How does a binder grip a surface where greasy side chains lie among charged ones, spread over helices and loops? Burying the greasy groups is favorable, but any polar group buried with them loses its water and needs a new partner. That is the problem posed by this site on a LuxR family transcriptional regulator from Bellilinea.

Target sequence: MKMELTHRERQIMELLCEGKTHHQIALDLKISPKTVESYLTRLYRKLGVHNRSSAVAVYCVEMNRKEF

Starting nanobody: QVQLVESGGGSVQAGGSLRLSCAASGSIDDIVSMGWFRQAPGKEREGVAALYIVLSNTYYANSVKGRFTVSLDNAKNTVYLQMNSLKPEDTALYYCAAMEEYSGDFLNPKYYAYWGQGTQVTVSA

Backbone model:
């Protein structure tokens, strides 16, 4: 079954939750914007979603529910 | 094609414990959640406990919180339901189910695509 998020995948999701663009994420992590896009394609599949808006909503919501 | 096989049901007295198992096989790489549901005679099927796999989040019906624990052994592709402090009201046919797309409502049976045959749990007073 699905694996948990990797450290890099969690970093990218945290930066997306902060409202950063793909370009800003690429700069922060010192990788190319195309590499960010490749990560996001795999991340959306892992989360069971199809786009950025859903991925951000899922991750930020589910991480908050985990605290409670 | 996903196959789910439940086991571990049985009869116990109130206050007792049971552990249900659900072994998943087939095309399971895209399963995002595994859940436990139950249906008592004359009642609708209701969500009991669920696990959102990638984030390891768990969800419980209010009636079972603190008594039931859902867990996953990913190496065995098996989800468990540990049921403690059982009450007669827990008597039902228990089903394992699997979800392929995130819904946000993990205890709603309508979002689950695959279902097991069910295992009976009977709790006597």
């Amino acid at each position: 079954m699905k694996m948990e998020l990797t450290h890099r995948e969690r970093q990218i999701m945290e930066l997306l939750c902060e409202g950063k663009t793909h370009h800003q994420i690429a700069l922060d992590l010192k990788i190319s914007p195309k590499t960010v896009e490749s990560y996001l394609t795999r991340l959306y599949r892992k989360l069971g979603v199809h786009n950025r808006s859903s991925a951000v909503a899922v991750y930020c919501v589910e991480m908050n529910r985990k605290e409670f | 094609q996903v196959q789910l096989v439940e086991s571990g049901g049985g009869s116990v007295q109130a206050g007792g414990s049971l552990r249900l198992s659900c072994a998943a096989s087939g095309s399971i790489d895209d399963i995002v959640s595994m859940g436990w549901f139950r249906q008592a005679p004359g009642k609708e099927r209701e969500g009991v406990a669920a696990l959102y796999i990638v984030l390891s989040n768990t969800y419980y019906a209010n009636s079972v919180k603190g008594r039931f624990t859902v867990s996953l052994d990913n190496a065995k592709n098996t989800v468990y339901l540990q049921m403690n402090s059982l009450k007669p009201e827990d008597t039902a046919l228990y089903y394992c189910a699997a979800m392929e797309e995130y819904s946000g409502d993990f205890l709603n049976p309508k979002y689950y695509a695959y279902w097991g045959q069910g295992t009976q749990v009977t709790v006597s007073a």

Every structure and binding outcome here is computed, and none is measured. Residues are numbered sequentially along each chain, without an antibody numbering scheme. Mutations are always in the binder, and each mutant is compared with the running best, initially the starting nanobody.

## Mutant 1

What does Y52H + Y59F + G104D do to binding?

Result: It is predicted to impair binding. Binder Tyr52 normally hydrogen-bonds to the backbone of target Leu47 and packs against Val58 and Glu62, while binder Tyr59 hydrogen-bonds to that glutamate. Histidine may fall short of the backbone, and phenylalanine lacks the hydroxyl, but the mutant has no reliable pose to check.

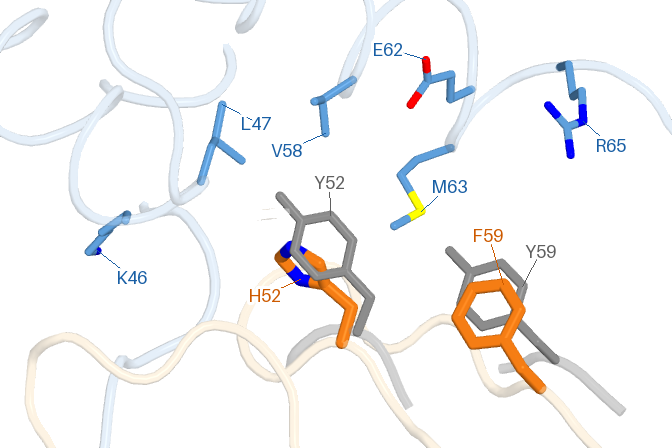
Y52H and Y59F near target Leu47, Val58 and Glu62, with old side chains gray, new ones orange and target residues blue. These views use one predicted model apiece and draw its polar contacts as dashes; the description keeps to bonds found in a majority of the models.

## Mutant 2

Is binding preserved, improved or reduced following I53L?

Result: Preserved, by prediction. Leucine covers target Met1 and Lys2 as its isomer did. Binder Asp30 loses its salt bridge to that lysine while binder Ser56 gains a hydrogen bond to it, perhaps an even trade.

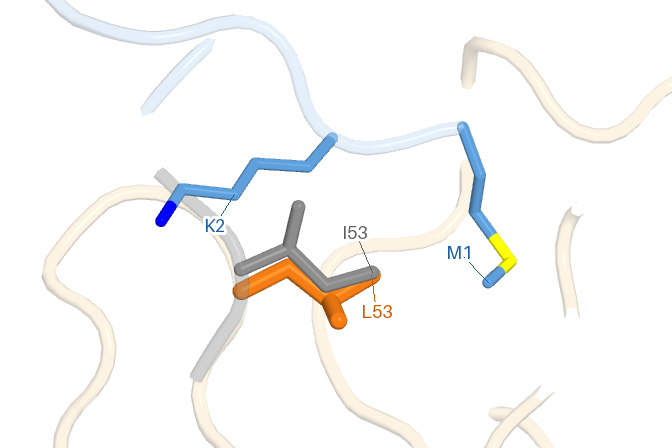
I53L beside target Met1 and Lys2.

## Mutant 3

After I28G + V54I + Y102F, how well does the nanobody bind?

Result: Probably far less well, with no trustworthy pose. Glycine removes the side chain lying on target Met1, isoleucine adds bulk among target Glu4, Leu5, Lys46 and Leu47, and phenylalanine cannot hydrogen-bond to target Glu62. Any of these could contribute.

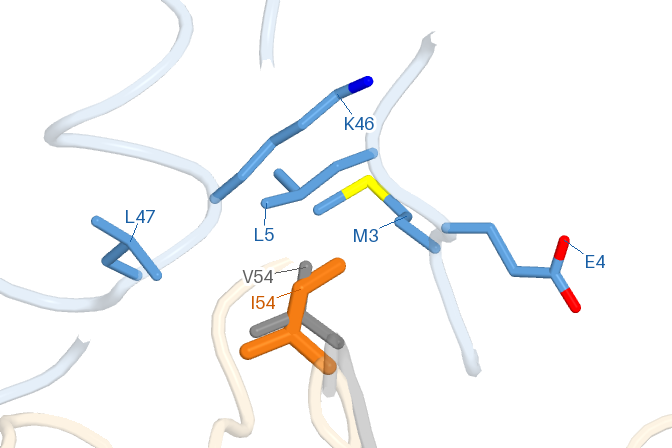
V54I among target Glu4, Leu5, Lys46 and Leu47.

## Mutant 4

What is the impact of Y52H + I53F + Y102K?

Result: Predicted binding strength decreases, and the placement is uncertain. Both binder tyrosines that packed against target Val58 and Glu62 are gone. Their loss may matter, but the simultaneous change beside target Met1 prevents assigning blame.

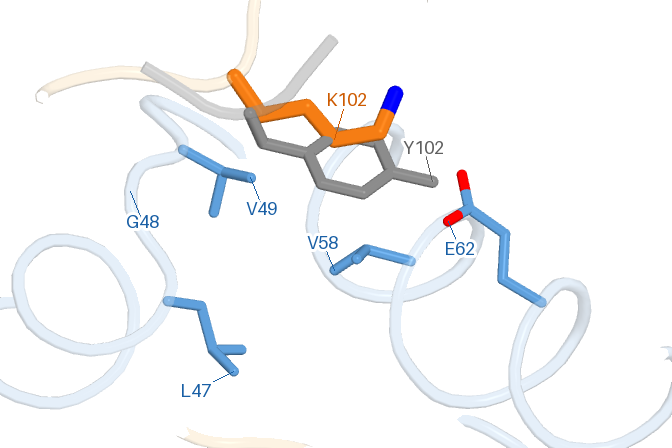
Y102K near target Gly48, Val58 and Glu62.

## Mutant 5

Does Y59F make the nanobody bind better?

Result: No, predicted binding stays about the same. The ring gives up its hydrogen bond to target Glu62 and settles against target Met63. That bond seems dispensable, which points to Y52H or G104D as the trouble in mutant 1.

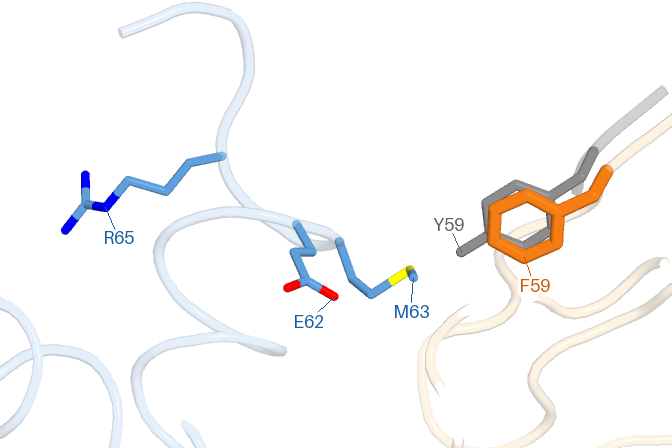
Y59F near target Glu62 and Met63.

## Mutant 6

What does I53L + L55D + S56T do to binding?

Result: It is predicted to impair binding severely, leaving no dependable pose. I53L was harmless alone. Aspartate puts a charge where binder Leu55 packed against target Leu5, Tyr59 and Glu62, a plausible cost, though threonine could also disturb the hydrogen bond from binder Ser56 to target Glu4.

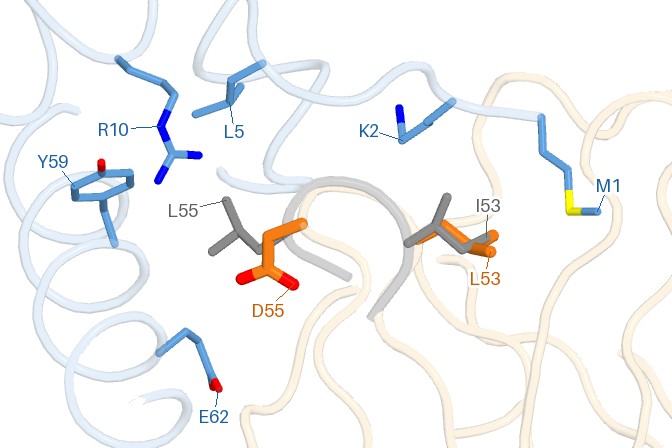
L55D and I53L laid onto the earlier design's pose, near target Met1, Lys2, Leu5, Tyr59 and Glu62.

## Mutant 7

Is binding preserved, improved or reduced following I28T + L55F + G104S?

Result: Improved, by prediction, making this the running best. Binder Phe55 keeps leucine's contacts with target Leu5 and Tyr59 and adds Leu47 and Met63, though packing on Glu62 and a backbone bond to Lys66 go. Binder Thr28 still rests on target Met1, and binder Ser104 only grazes target Glu62. Fuller hydrophobic packing is an attractive explanation, but L55F is not tested alone.

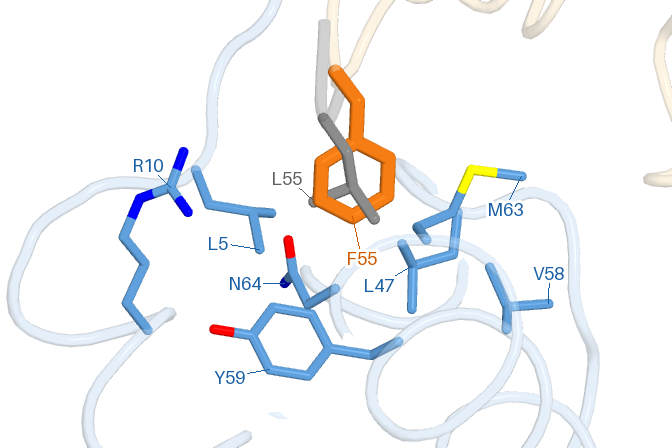
L55F among target Leu5, Leu47, Tyr59 and Met63.

## Mutant 8

After I53F, how well does the nanobody bind?

Result: Probably better than before, so Phe53 joins the running best. The ring packs against target Met1 but drops isoleucine's contact with Lys2. Aromatic rings often suit methionine, yet no new contact accounts for the gain.

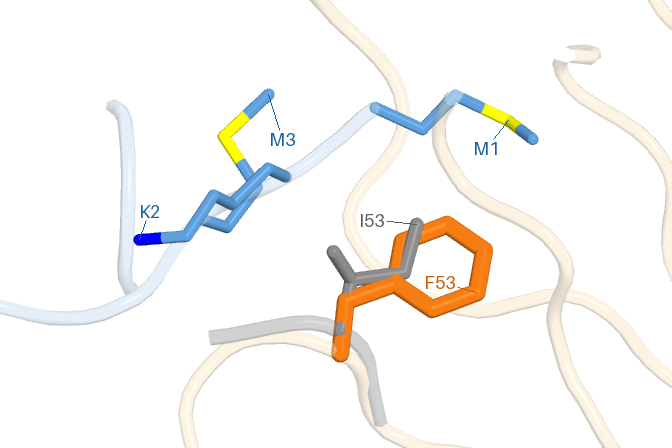
I53F beside target Met1, Lys2 and Met3.

## Mutant 9

What is the impact of T28G + V32L + Y102S?

Result: Predicted binding strength falls sharply, and no credible pose emerges. Serine cannot replace the ring of binder Tyr102 across target Gly48, Val49 and Val58. Lost packing on target Met1, or a larger leucine crowding target Gly48, might add to the damage.

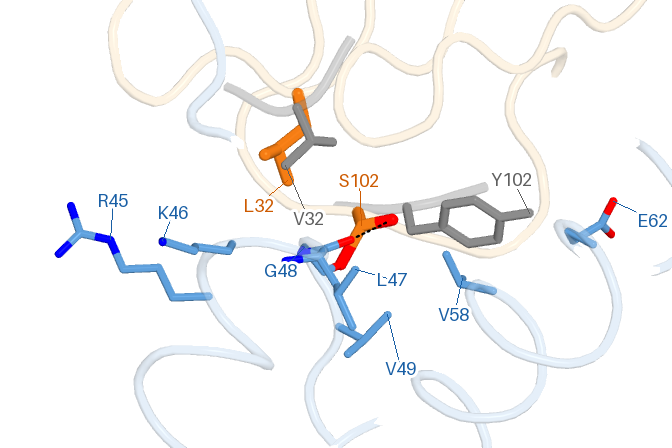
Y102S and V32L near target Gly48, Val49 and Val58.

## Mutant 10

Does D29G + V32S + F55W make the nanobody bind better?

Result: No, it is predicted to bind far worse. Binder Trp55 reaches target Val58 and Met63 but leaves Leu5, while binder Tyr52 loses target Val58, so the bigger ring may displace its neighbor. Binder Ser32 no longer packs on target Gly48. Binder Asp29 made little contact, though glycine there could loosen the loop.

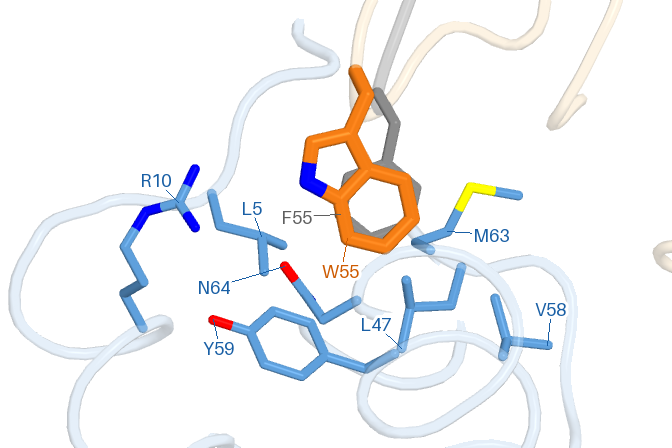
F55W among target Leu5, Leu47, Val58, Tyr59 and Met63.

## Mutant 11

What does T28I + D30Q + N57S do to binding?

Result: It leaves predicted binding about unchanged. Binder Gln30 forfeits the salt bridge to target Arg45, while binder Ser57 hydrogen-bonds to target Glu62 and Arg65, where asparagine had no lasting contact. These effects may cancel. Isoleucine covers target Met1 as threonine did.

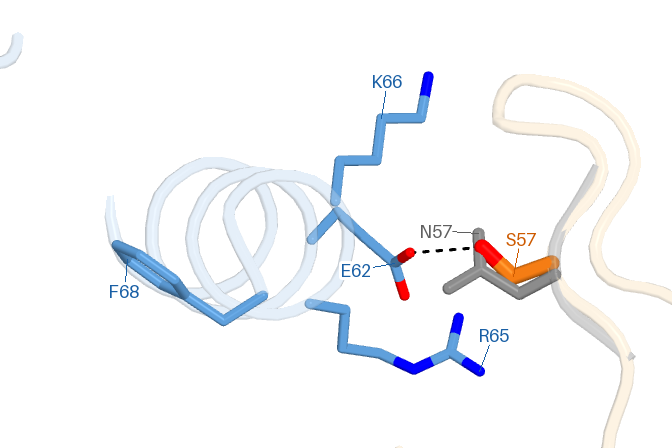
N57S near target Glu62 and Arg65.

## Mutant 12

Is binding preserved, improved or reduced following Y52R + N57T + Y102S?

Result: Greatly reduced, by prediction, with no convincing pose. Binder Asn57 had little to lose, so suspicion falls on removing both tyrosine rings from target Val58, along with the hydrogen bond from binder Tyr52 to the target Leu47 backbone.

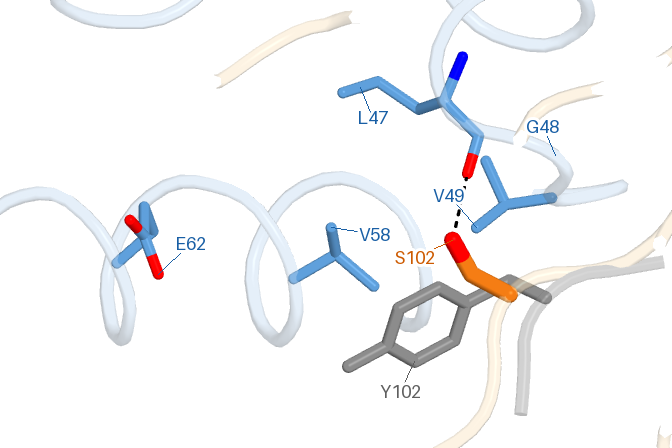
Y102S near target Gly48, Val49 and Val58.

## Mutant 13

After V54Y, how well does the nanobody bind?

Result: Probably far less well. This single mutation is enough to leave the pose unresolved. Binder Val54 sits against target Leu5, close to Lys46 and Leu47, and the likely reading is that a ring cannot fit there.

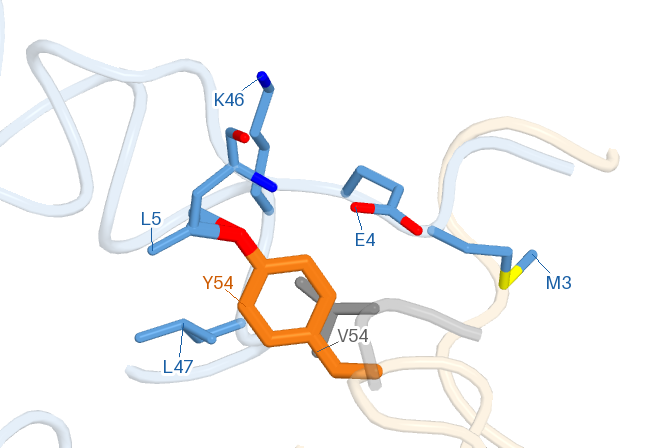
V54Y among target Glu4, Leu5, Lys46 and Leu47.

## Mutant 14

What is the impact of V32S + F53L + N57K?

Result: Predicted binding strength increases, and all three enter the running best. Binder Leu53 touches target Lys2 as well as Met1, and binder Lys57 packs against target Met63, presumably through its hydrocarbon stem. Binder Ser32 only brushes target Leu47 and Gly48. Credit cannot be divided, and since leucine gave no gain in mutant 2, its value may depend on its neighbors.

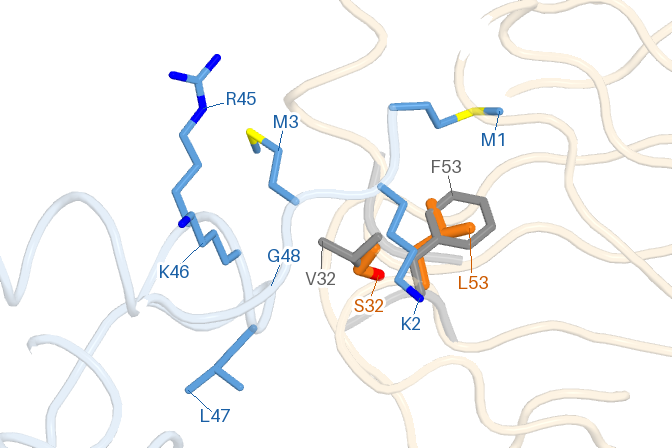
F53L and V32S near target Met1, Lys2, Leu47 and Gly48.

## Mutant 15

Does D29S + I31L + Y102R make the nanobody bind better?

Result: No, it is predicted to bind worse. Binder Arg102 keeps tyrosine's backbone bond to target Gly48 and its packing on Val58, and turns the Glu62 hydrogen bond into a salt bridge. Binder Ser29 trades packing on target Met3 for a hydrogen bond to Arg45, and position 31 stays marginal. Binder Leu53 loses target Lys2, but the contacts do not clearly explain the decline.

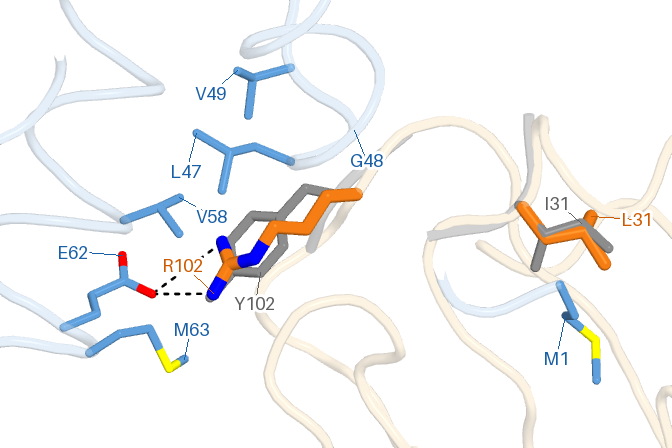
Y102R and I31L near target Met1, Gly48, Val58 and Glu62.

## Mutant 16

What does S104K do to binding?

Result: It leaves predicted binding about unchanged. Lysine leans on target Glu62, which serine scarcely reached, but forms no salt bridge. An opposite charge nearby apparently is not enough.

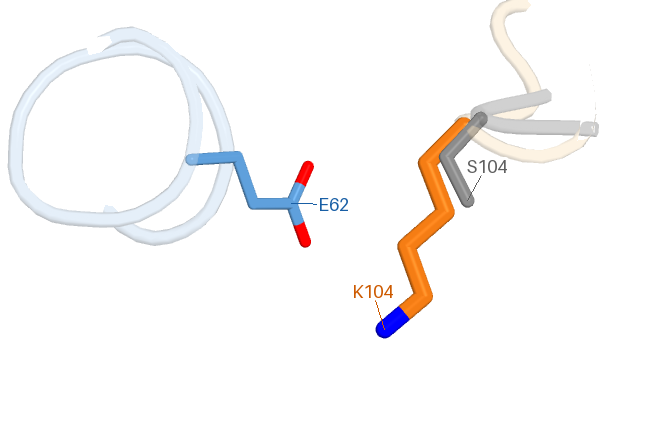
S104K beside target Glu62.

## Mutant 17

Is binding preserved, improved or reduced following T28S + L53V + V54Y?

Result: Greatly reduced, by prediction, without a reliable pose. Tyrosine again replaces the valine nestled among target Glu4, Leu5, Lys46 and Leu47, which could suffice, given mutant 13. Any cost of the smaller side chains beside target Met1 stays hidden.

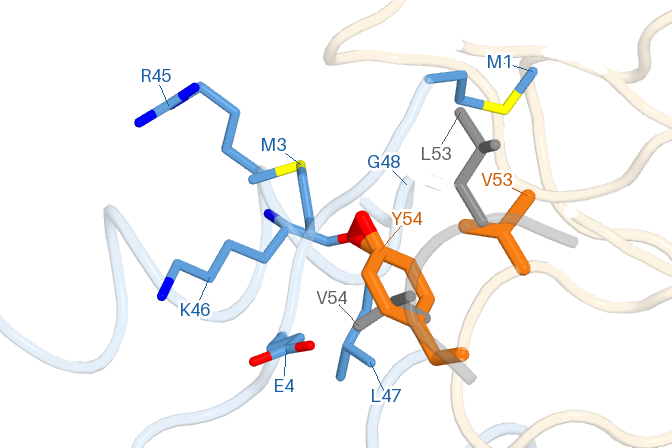
V54Y and L53V near target Met1, Glu4, Lys46 and Leu47.

## What this target wants

The best design overall is mutant 14, carrying I28T + V32S + I53L + L55F + N57K + G104S. It is predicted to bind far better than the start, with a confidently modelled interface.

Final sequence: QVQLVESGGGSVQAGGSLRLSCAASGSTDDISSMGWFRQAPGKEREGVAALYLVFSKTYYANSVKGRFTVSLDNAKNTVYLQMNSLKPEDTALYYCAAMEEYSSDFLNPKYYAYWGQGTQVTVSA

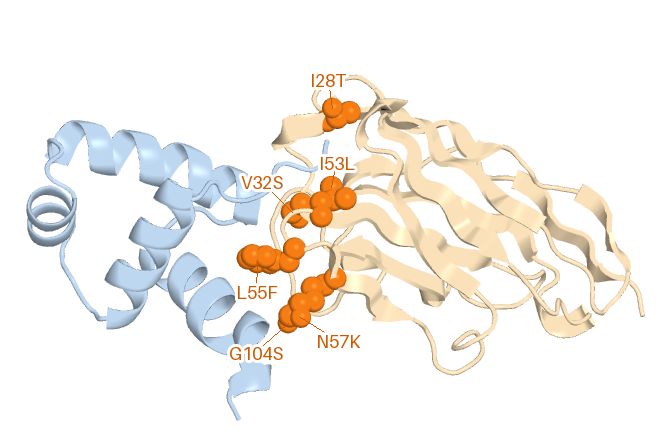
The whole final complex, with the target pale blue, the binder pale orange and side chains that differ from the start as orange spheres.

The predictions favor a hydrophobic center in CDR2: a compact Val54 against target Leu5, Lys46 and Leu47, and Phe55 spanning target Leu5, Leu47, Tyr59 and Met63. Binder position 53 suits leucine or phenylalanine over target Met1, which also meets binder Thr28 and, through its backbone, framework Asn74 and Asn77.

They also favor keeping binder Tyr52 and Tyr102, which pack on target Val58 and hydrogen-bond to the backbone at Leu47 and Gly48, respectively. Every mutant replacing either fares worse, although neither is changed alone. Binder Asp30 and Glu101 add polar links to target Arg45 and His50, while binder positions 57, 59 and 104 appear more forgiving.

The clearest thing to avoid is tyrosine at binder position 54. Aspartate or tryptophan at 55 and glycine at 28 are suspect, on evidence from combined mutations only. Extra polar contacts to target Glu62 bring no predicted gain in these mutants, so well-fitted packing looks the better investment.